# A minibinder against a PilZ domain protein from Planctomycetota

The surface covered by the binder had two parts: an extended stretch near the target's N-terminus, offering backbone for strand pairing, and a sheet bearing hydrophobic and aromatic side chains among polar ones. The target was a PilZ domain-containing protein from Planctomycetota, and the binder had 76 residues.

Target sequence: MALFFRRKAIMISFEKRKYKRIDSNTRLELYFDDTLFKAEVINLSLSGICCKTIARYNYLPDKILNFDLFIPINNETYLIKSHGLIVRETYSAGICFLAIYYNGLINDQSKDILKRYIFA

Starting binder: EELEVEVKYSPDDGATVQLTAKQFEKFGPEVMELLRELAKESGMKRPVVKAVQYSPDIWYIFLYNDAPFDENSNNQ

Predicted structure:
Amino acid sequence: MALFFRRKAIMISFEKRKYKRIDSNTRLELYFDDTLFKAEVINLSLSGICCKTIARYNYLPDKILNFDLFIPINNETYLIKSHGLIVRETYSAGICFLAIYYNGLINDQSKDILKRYIFA
Amino acid sequence: EELEVEVKYSPDDGATVQLTAKQFEKFGPEVMELLRELAKESGMKRPVVKAVQYSPDIWYIFLYNDAPFDENSNNQ
Repeated sequence: MALFFRRKAIMISFEKRKYKRIDSNTRLELYFDDTLFKAEVINLSLSGICCKTIARYNYLPDKILNFDLFIPINNETYLIKSHGLIVRETYSAGICFLAIYYNGLINDQSKDILKRYIFA
Repeated sequence: EELEVEVKYSPDDGATVQLTAKQFEKFGPEVMELLRELAKESGMKRPVVKAVQYSPDIWYIFLYNDAPFDENSNNQ
């Protein structure tokens, strides 16, 4: 469903379905200010990732980070390189939990890889 | 001059608008307000609208649901 806003040609496609989110423990590499941090995915969907890392520090929640996501399908590992907004950060017992929002930022090829993984 | 974009939106997964620096200067505040209105009209639970510059000529305007972490949400 598409919506027009009065003064601009902004078309909103209204999607009725929630993106499926699956538990996963795949490898994720995060880049903050040219520094690589290794992380582990907790769950993911076509719109975002929740992950954990033992990196020390105060991530800036209004920051876009770059990431490398490693997706195993059959006997091959596919690399998804993208970026996303940190929308939530919690810290417990030396572990940092991050929620990363990338809806609309993942290119079509990477989205197809994620679809194959999520709906396998 | 005019802004012509298509945005895929849902109350659970939100939306993202990409603008150039010139588009953001001219249309940024209006796009943010339109996204706030969309979230309100569609009943998004905890809407957040946030503009972030990714690079010199790329701005993103994010609309997402700021819900607590759970497995049925992408905003965790």

All complexes were computer models, and every binding outcome was a prediction drawn from them rather than a measurement. Each candidate was made from, and compared with, the best design so far, called the incumbent. Mutated residues belong to the binder, and their contact partners to the target.

## Candidate 1

Two loop residues were mutated, Phe69 to Trp and Gln76 to His. Phe69 had rested on target Cys50 and Arg88, while Gln76 only grazed that area. Predicted binding was about the same. The tryptophan lay against Gly48, Val87 and Ala99 through Tyr101, and the histidine found no steady partner. Broader contact brought no evident benefit.

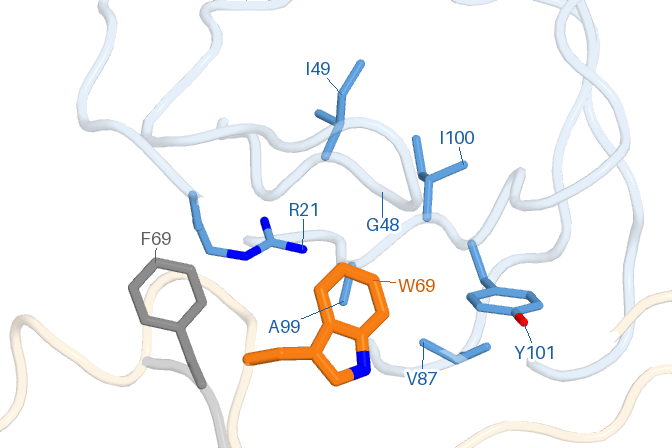
Phe69 to Trp near target Val87, Ala99 and Tyr101, with the old side chain gray, the new one orange and target residues blue. Throughout, dashed lines are the polar contacts of just the one model drawn; the discussion ignores those that don't recur across predictions.

## Candidate 2

Tyr60 to His and Phe62 to Leu altered the fourth strand. Both original rings had contacted target Ile64 and Leu105; Tyr60 also hydrogen-bonded to His83, and Phe62 reached Leu85 and Tyr101. Predicted binding was far weaker. His60 kept the hydrogen bond, but both replacements packed only against Leu85, and the binder shifted. Poorer hydrophobic coverage was the likely cause, though neither mutation could be blamed alone.

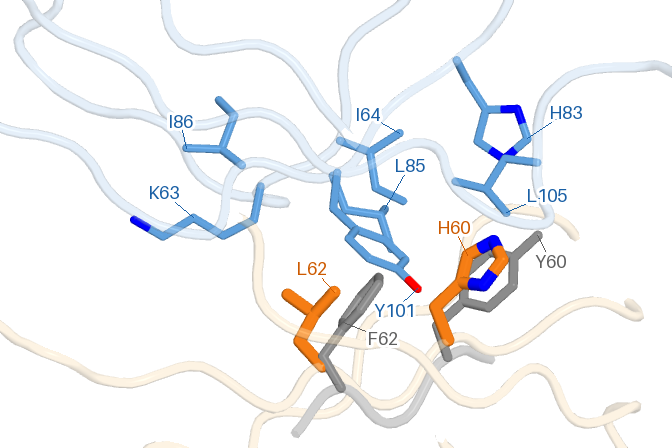
Tyr60 to His and Phe62 to Leu, with target Ile64, His83, Leu85 and Leu105.

## Candidate 3

Val52 to Thr changed a third-strand residue lying against target Ile64. The prediction hardly moved. Threonine, similar in shape, kept that contact and hydrogen-bonded to the Asp62 backbone, perhaps just repaying the cost of taking its hydroxyl out of water.

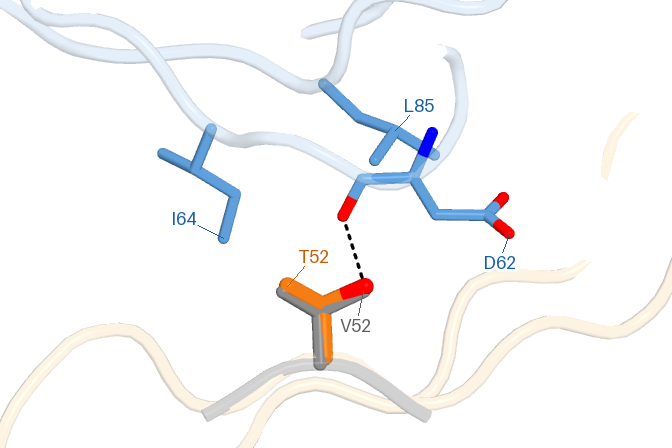
Val52 to Thr beside target Asp62, Ile64 and Leu85.

## Candidate 4

Tyr9 to Phe came with Leu34 to Gln. In the first strand, Tyr9 had paired with the backbone of target Ser13 and Glu15 and leaned on Phe14; helical Leu34 had touched Phe5 and Ile10. Predicted binding was stronger, and this candidate became the incumbent. Phe9 kept the tyrosine's contacts and added Ile12, while Gln34 hydrogen-bonded to the backbone of Ala9 and Ile10. Either a less polar ring or an amide satisfying exposed backbone could have helped.

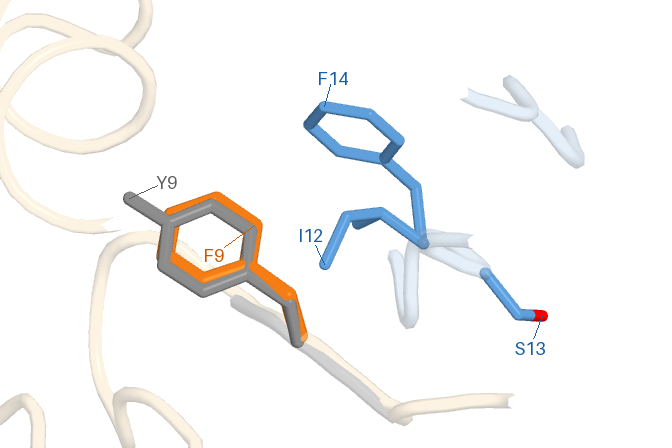
Tyr9 to Phe, with target Ile12, Ser13 and Phe14.

## Candidate 5

Gly14 to Trp enlarged a second-strand residue that had scarcely brushed target Tyr101 and Asn103. Binding was predicted to be much weaker. The indole contacted both, but the binder moved and its Val5 lost backbone pairing with target Met11. There was probably too little room for so large a ring.

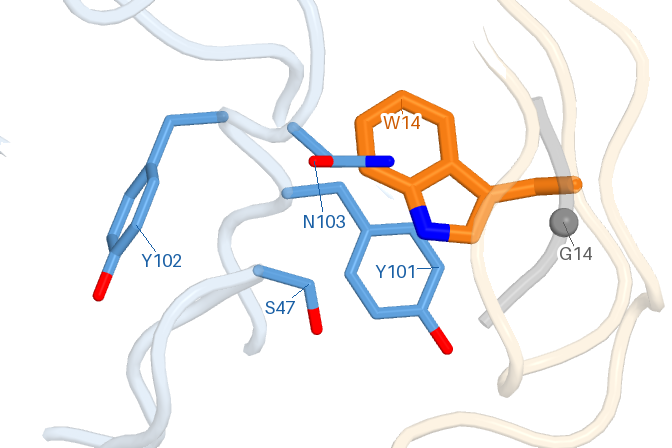
Gly14 to Trp near target Ser47, Tyr101 and Asn103.

## Candidate 6

Glu71 to Pro affected a loop position with no lasting target contact. Predicted binding was essentially unchanged. Proline found no partner either, so stiffening this spot apparently mattered little.

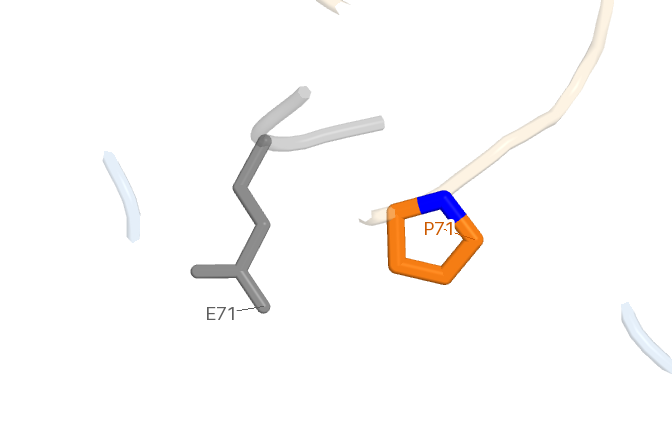
Glu71 to Pro, with no target residue near enough to be drawn.

## Candidate 7

The first strand received Val5 to Ile and Phe9 to Leu. Val5 had paired with the backbone of target Met11, and Phe9 with Ser13 and Glu15, its ring covering Ile12 and Phe14. Much weaker binding was predicted. Ile5 kept its pairing and touched Ile10, whereas Leu9 retained only the Glu15 bond. Losing the ring seemed the likelier cause, although it was not tested alone.

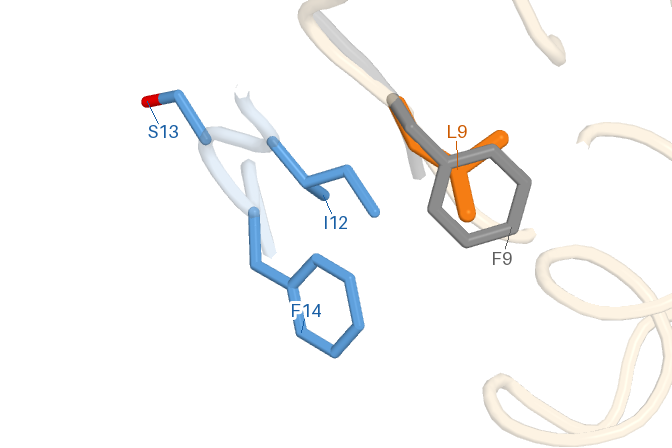
Phe9 to Leu, with target Ile12, Ser13 and Phe14.

## Candidate 8

Glu71 to Gln removed the charge from the loop residue that lacked a steady partner. Predicted binding stayed level. Glutamine was equally unengaged, suggesting that the charge contributed little.

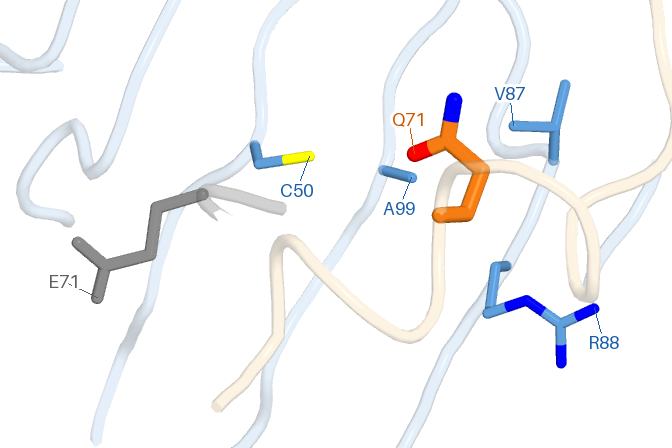
Glu71 to Gln, with target Cys50, Val87, Arg88 and Ala99.

## Candidate 9

Glu30 to Asp was combined with Phe69 to Met. In the incumbent, helical Glu30 touched target Ala9, and Phe69 met Arg21, Cys50 and Ala99. No clear difference in predicted binding followed. The shorter Asp30 skimmed Arg7 and Ala9, and Met69 settled on Thr90. The changing partners of position 69 suggested an adaptable loop.

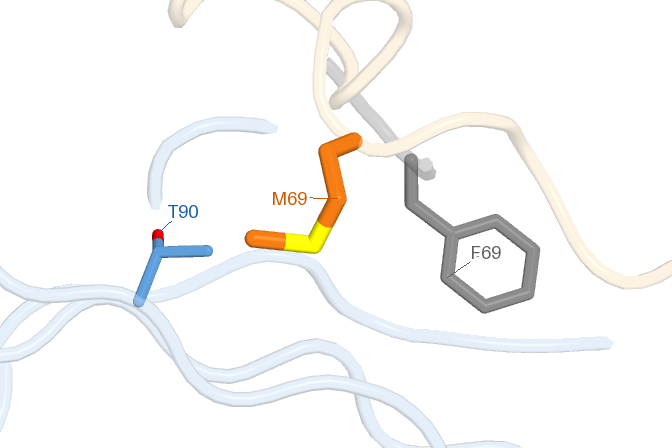
Phe69 to Met beside target Thr90.

## Candidate 10

Pro68 to Asp replaced a loop residue resting on target Arg88. Predicted binding was stronger, making this the new incumbent. Asp68 lay against Tyr19 and hydrogen-bonded through its backbone to Arg21, while binder Asp13 gained a salt bridge to target Arg17. Removing proline's constraint may have let the loop settle differently. Negative charge might also have suited this basic region, though Asp68 formed no salt bridge itself.

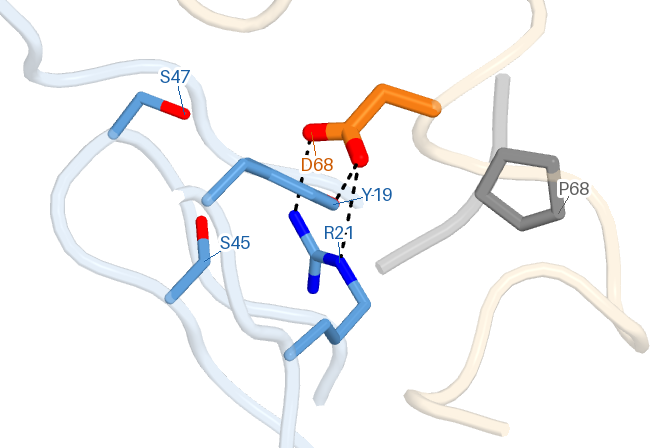
Pro68 to Asp among target Tyr19, Arg21, Ser45 and Ser47.

## Candidate 11

Gln34 to Ile changed the helix residue that touched target Ala9 and hydrogen-bonded to the Ile10 backbone. The two designs were comparable in predicted binding. Isoleucine met Arg7 instead, and binder Val5 gained backbone pairing with target Ala9. The glutamine's hydrogen bond thus appeared replaceable.

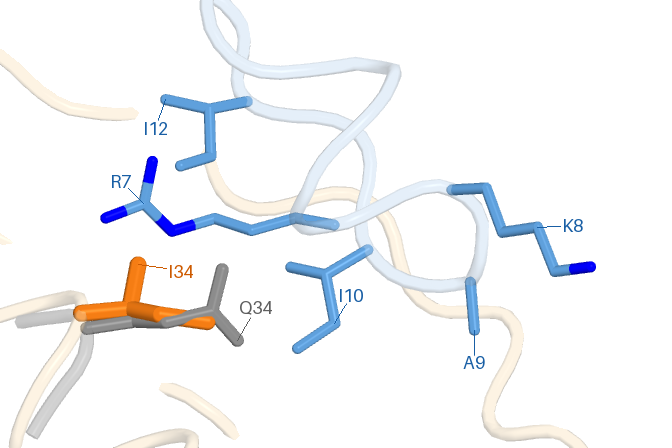
Gln34 to Ile along target Arg7 through Ile10 and Ile12.

## Candidate 12

Thr16 to Leu accompanied Leu38 to Thr. The second-strand threonine had hydrogen-bonded to the backbone of target Asn103, and the helical leucine had covered Ile12 and Phe14. Predicted binding was weaker. Leu16 traded the hydrogen bond for contact with Gly104 and Leu105, Thr38 kept the leucine's partners, and binder Asp68 lost its bond to target Arg21. The missing hydrogen bonds or a smaller, more polar residue at 38 could have been responsible.

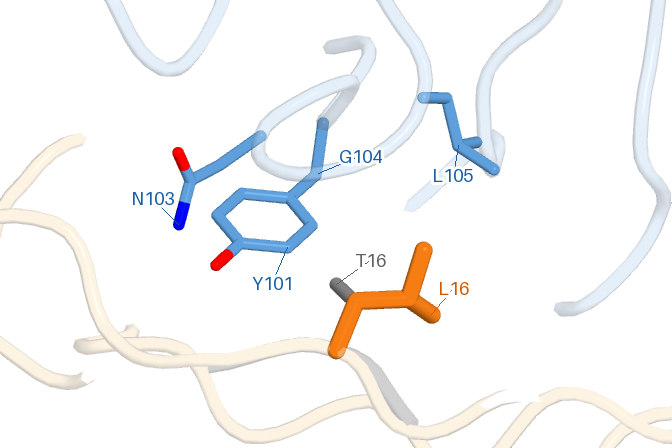
Thr16 to Leu near target Tyr101, Asn103, Gly104 and Leu105.

## Candidate 13

The mutations were Glu30 to Thr and Lys50 to Ala. Glu30 had touched target Ala9, and third-strand Lys50 had formed a salt bridge with Asp62. Predicted binding held steady. Thr30 met Arg7 and Ala9, while Ala50 had no stable contact. The salt bridge seemed dispensable, as solvent-exposed ones often are.

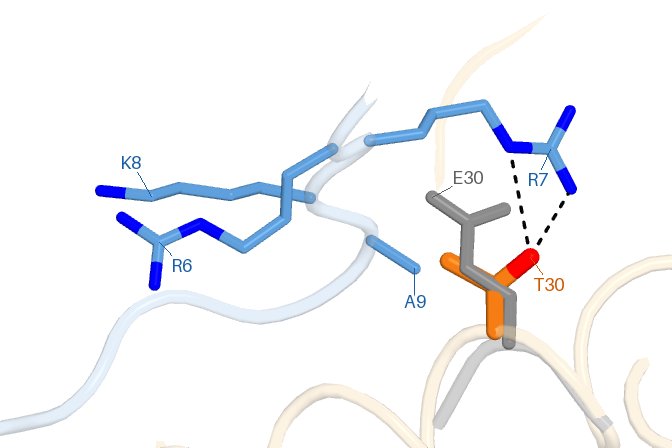
Glu30 to Thr beside target Arg6 through Ala9.

## Candidate 14

Tyr60 to Leu exchanged the ring that contacted target Ile64, His83 and Leu105 and hydrogen-bonded to His83. The predicted effect on binding was negligible, even though leucine kept only Leu105. In hindsight, this pointed toward Phe62 in candidate 2, although histidine at 60 was never tested alone.

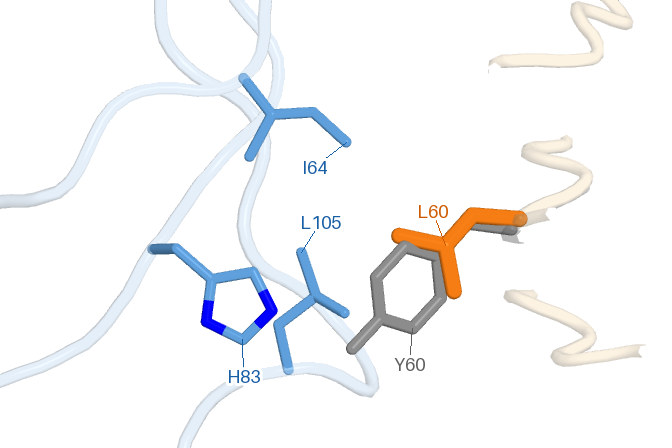
Tyr60 to Leu, with target Ile64, His83 and Leu105.

## Candidate 15

Phe9 to Val was paired with Tyr60 to Ile. Phe9 had held target Ser13, Phe14 and Glu15, and Tyr60 had covered Ile64, His83 and Leu105. Predicted binding fell sharply. Val9 had no steady contact, Ile60 only skimmed its site, and the binder shifted. Since position 60 had tolerated leucine, the lost ring at 9 was again the main suspect, though isoleucine may have contributed.

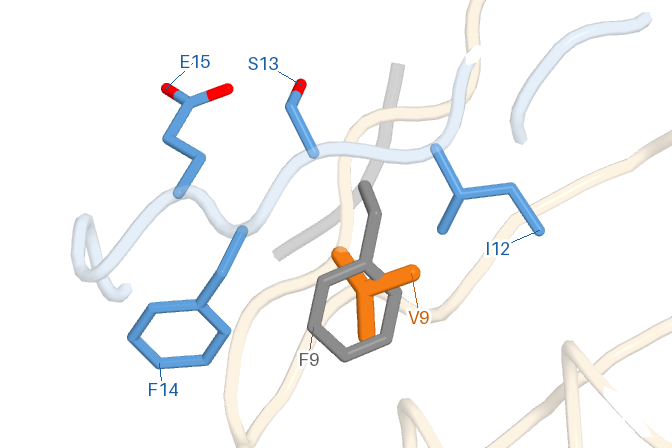
Phe9 to Val alongside target Ile12 through Glu15.

## Candidate 16

Tyr54 to Leu altered a third-strand residue that lay on target Ile64 and His83 and hydrogen-bonded to Asn66. Binding was predicted to be much as before. Leucine retained only Ile64, and binder Tyr60 lost its hold on target His83, suggesting that these polar contacts added little.

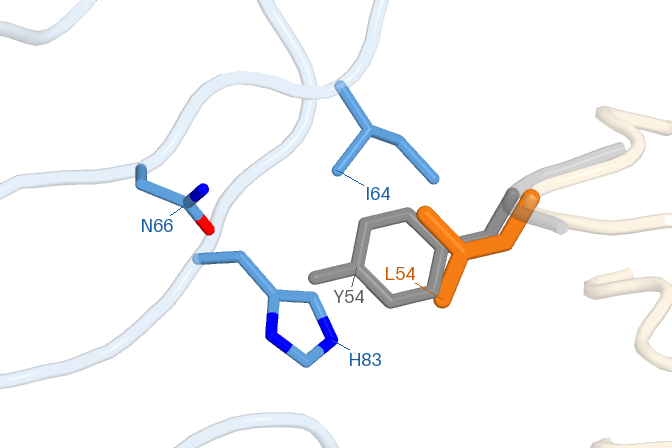
Tyr54 to Leu near target Ile64, Asn66 and His83.

## What the target wants from a binder

The best design was candidate 10, carrying Tyr9 to Phe, Leu34 to Gln and Pro68 to Asp. Its interface was modeled with confidence, and its predicted binding was stronger than the starting binder's.

Final binder: EELEVEVKFSPDDGATVQLTAKQFEKFGPEVMEQLRELAKESGMKRPVVKAVQYSPDIWYIFLYNDADFDENSNNQ

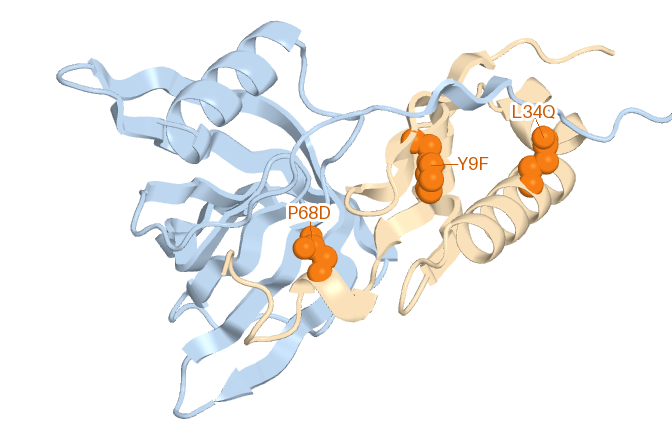
The whole final complex, with the target pale blue, the binder pale orange and side chains differing from the start as orange spheres.

The predictions favored backbone pairing of binder residues 5, 7 and 9 with target Met11, Ser13 and Glu15, with an aromatic ring at 9 against Phe14. On the sheet, they favored keeping binder Phe62 over target Ile64, Leu85, Tyr101 and Leu105, and glycine at 14 beside Tyr101 and Asn103. Aspartate was preferred to proline at 68, near target Tyr19 and Arg21. Binder Thr16, with its hydroxyl, and hydrophobic Leu38 were best retained, although they were only tested together.

Binder positions 30, 34, 50, 52, 54, 69, 71 and 76 tolerated the substitutions tried, and 60 accepted leucine. The predictions argued against bulk at 14 and, less directly because those mutations came in pairs, against aliphatic replacements for the rings at 9 and 62.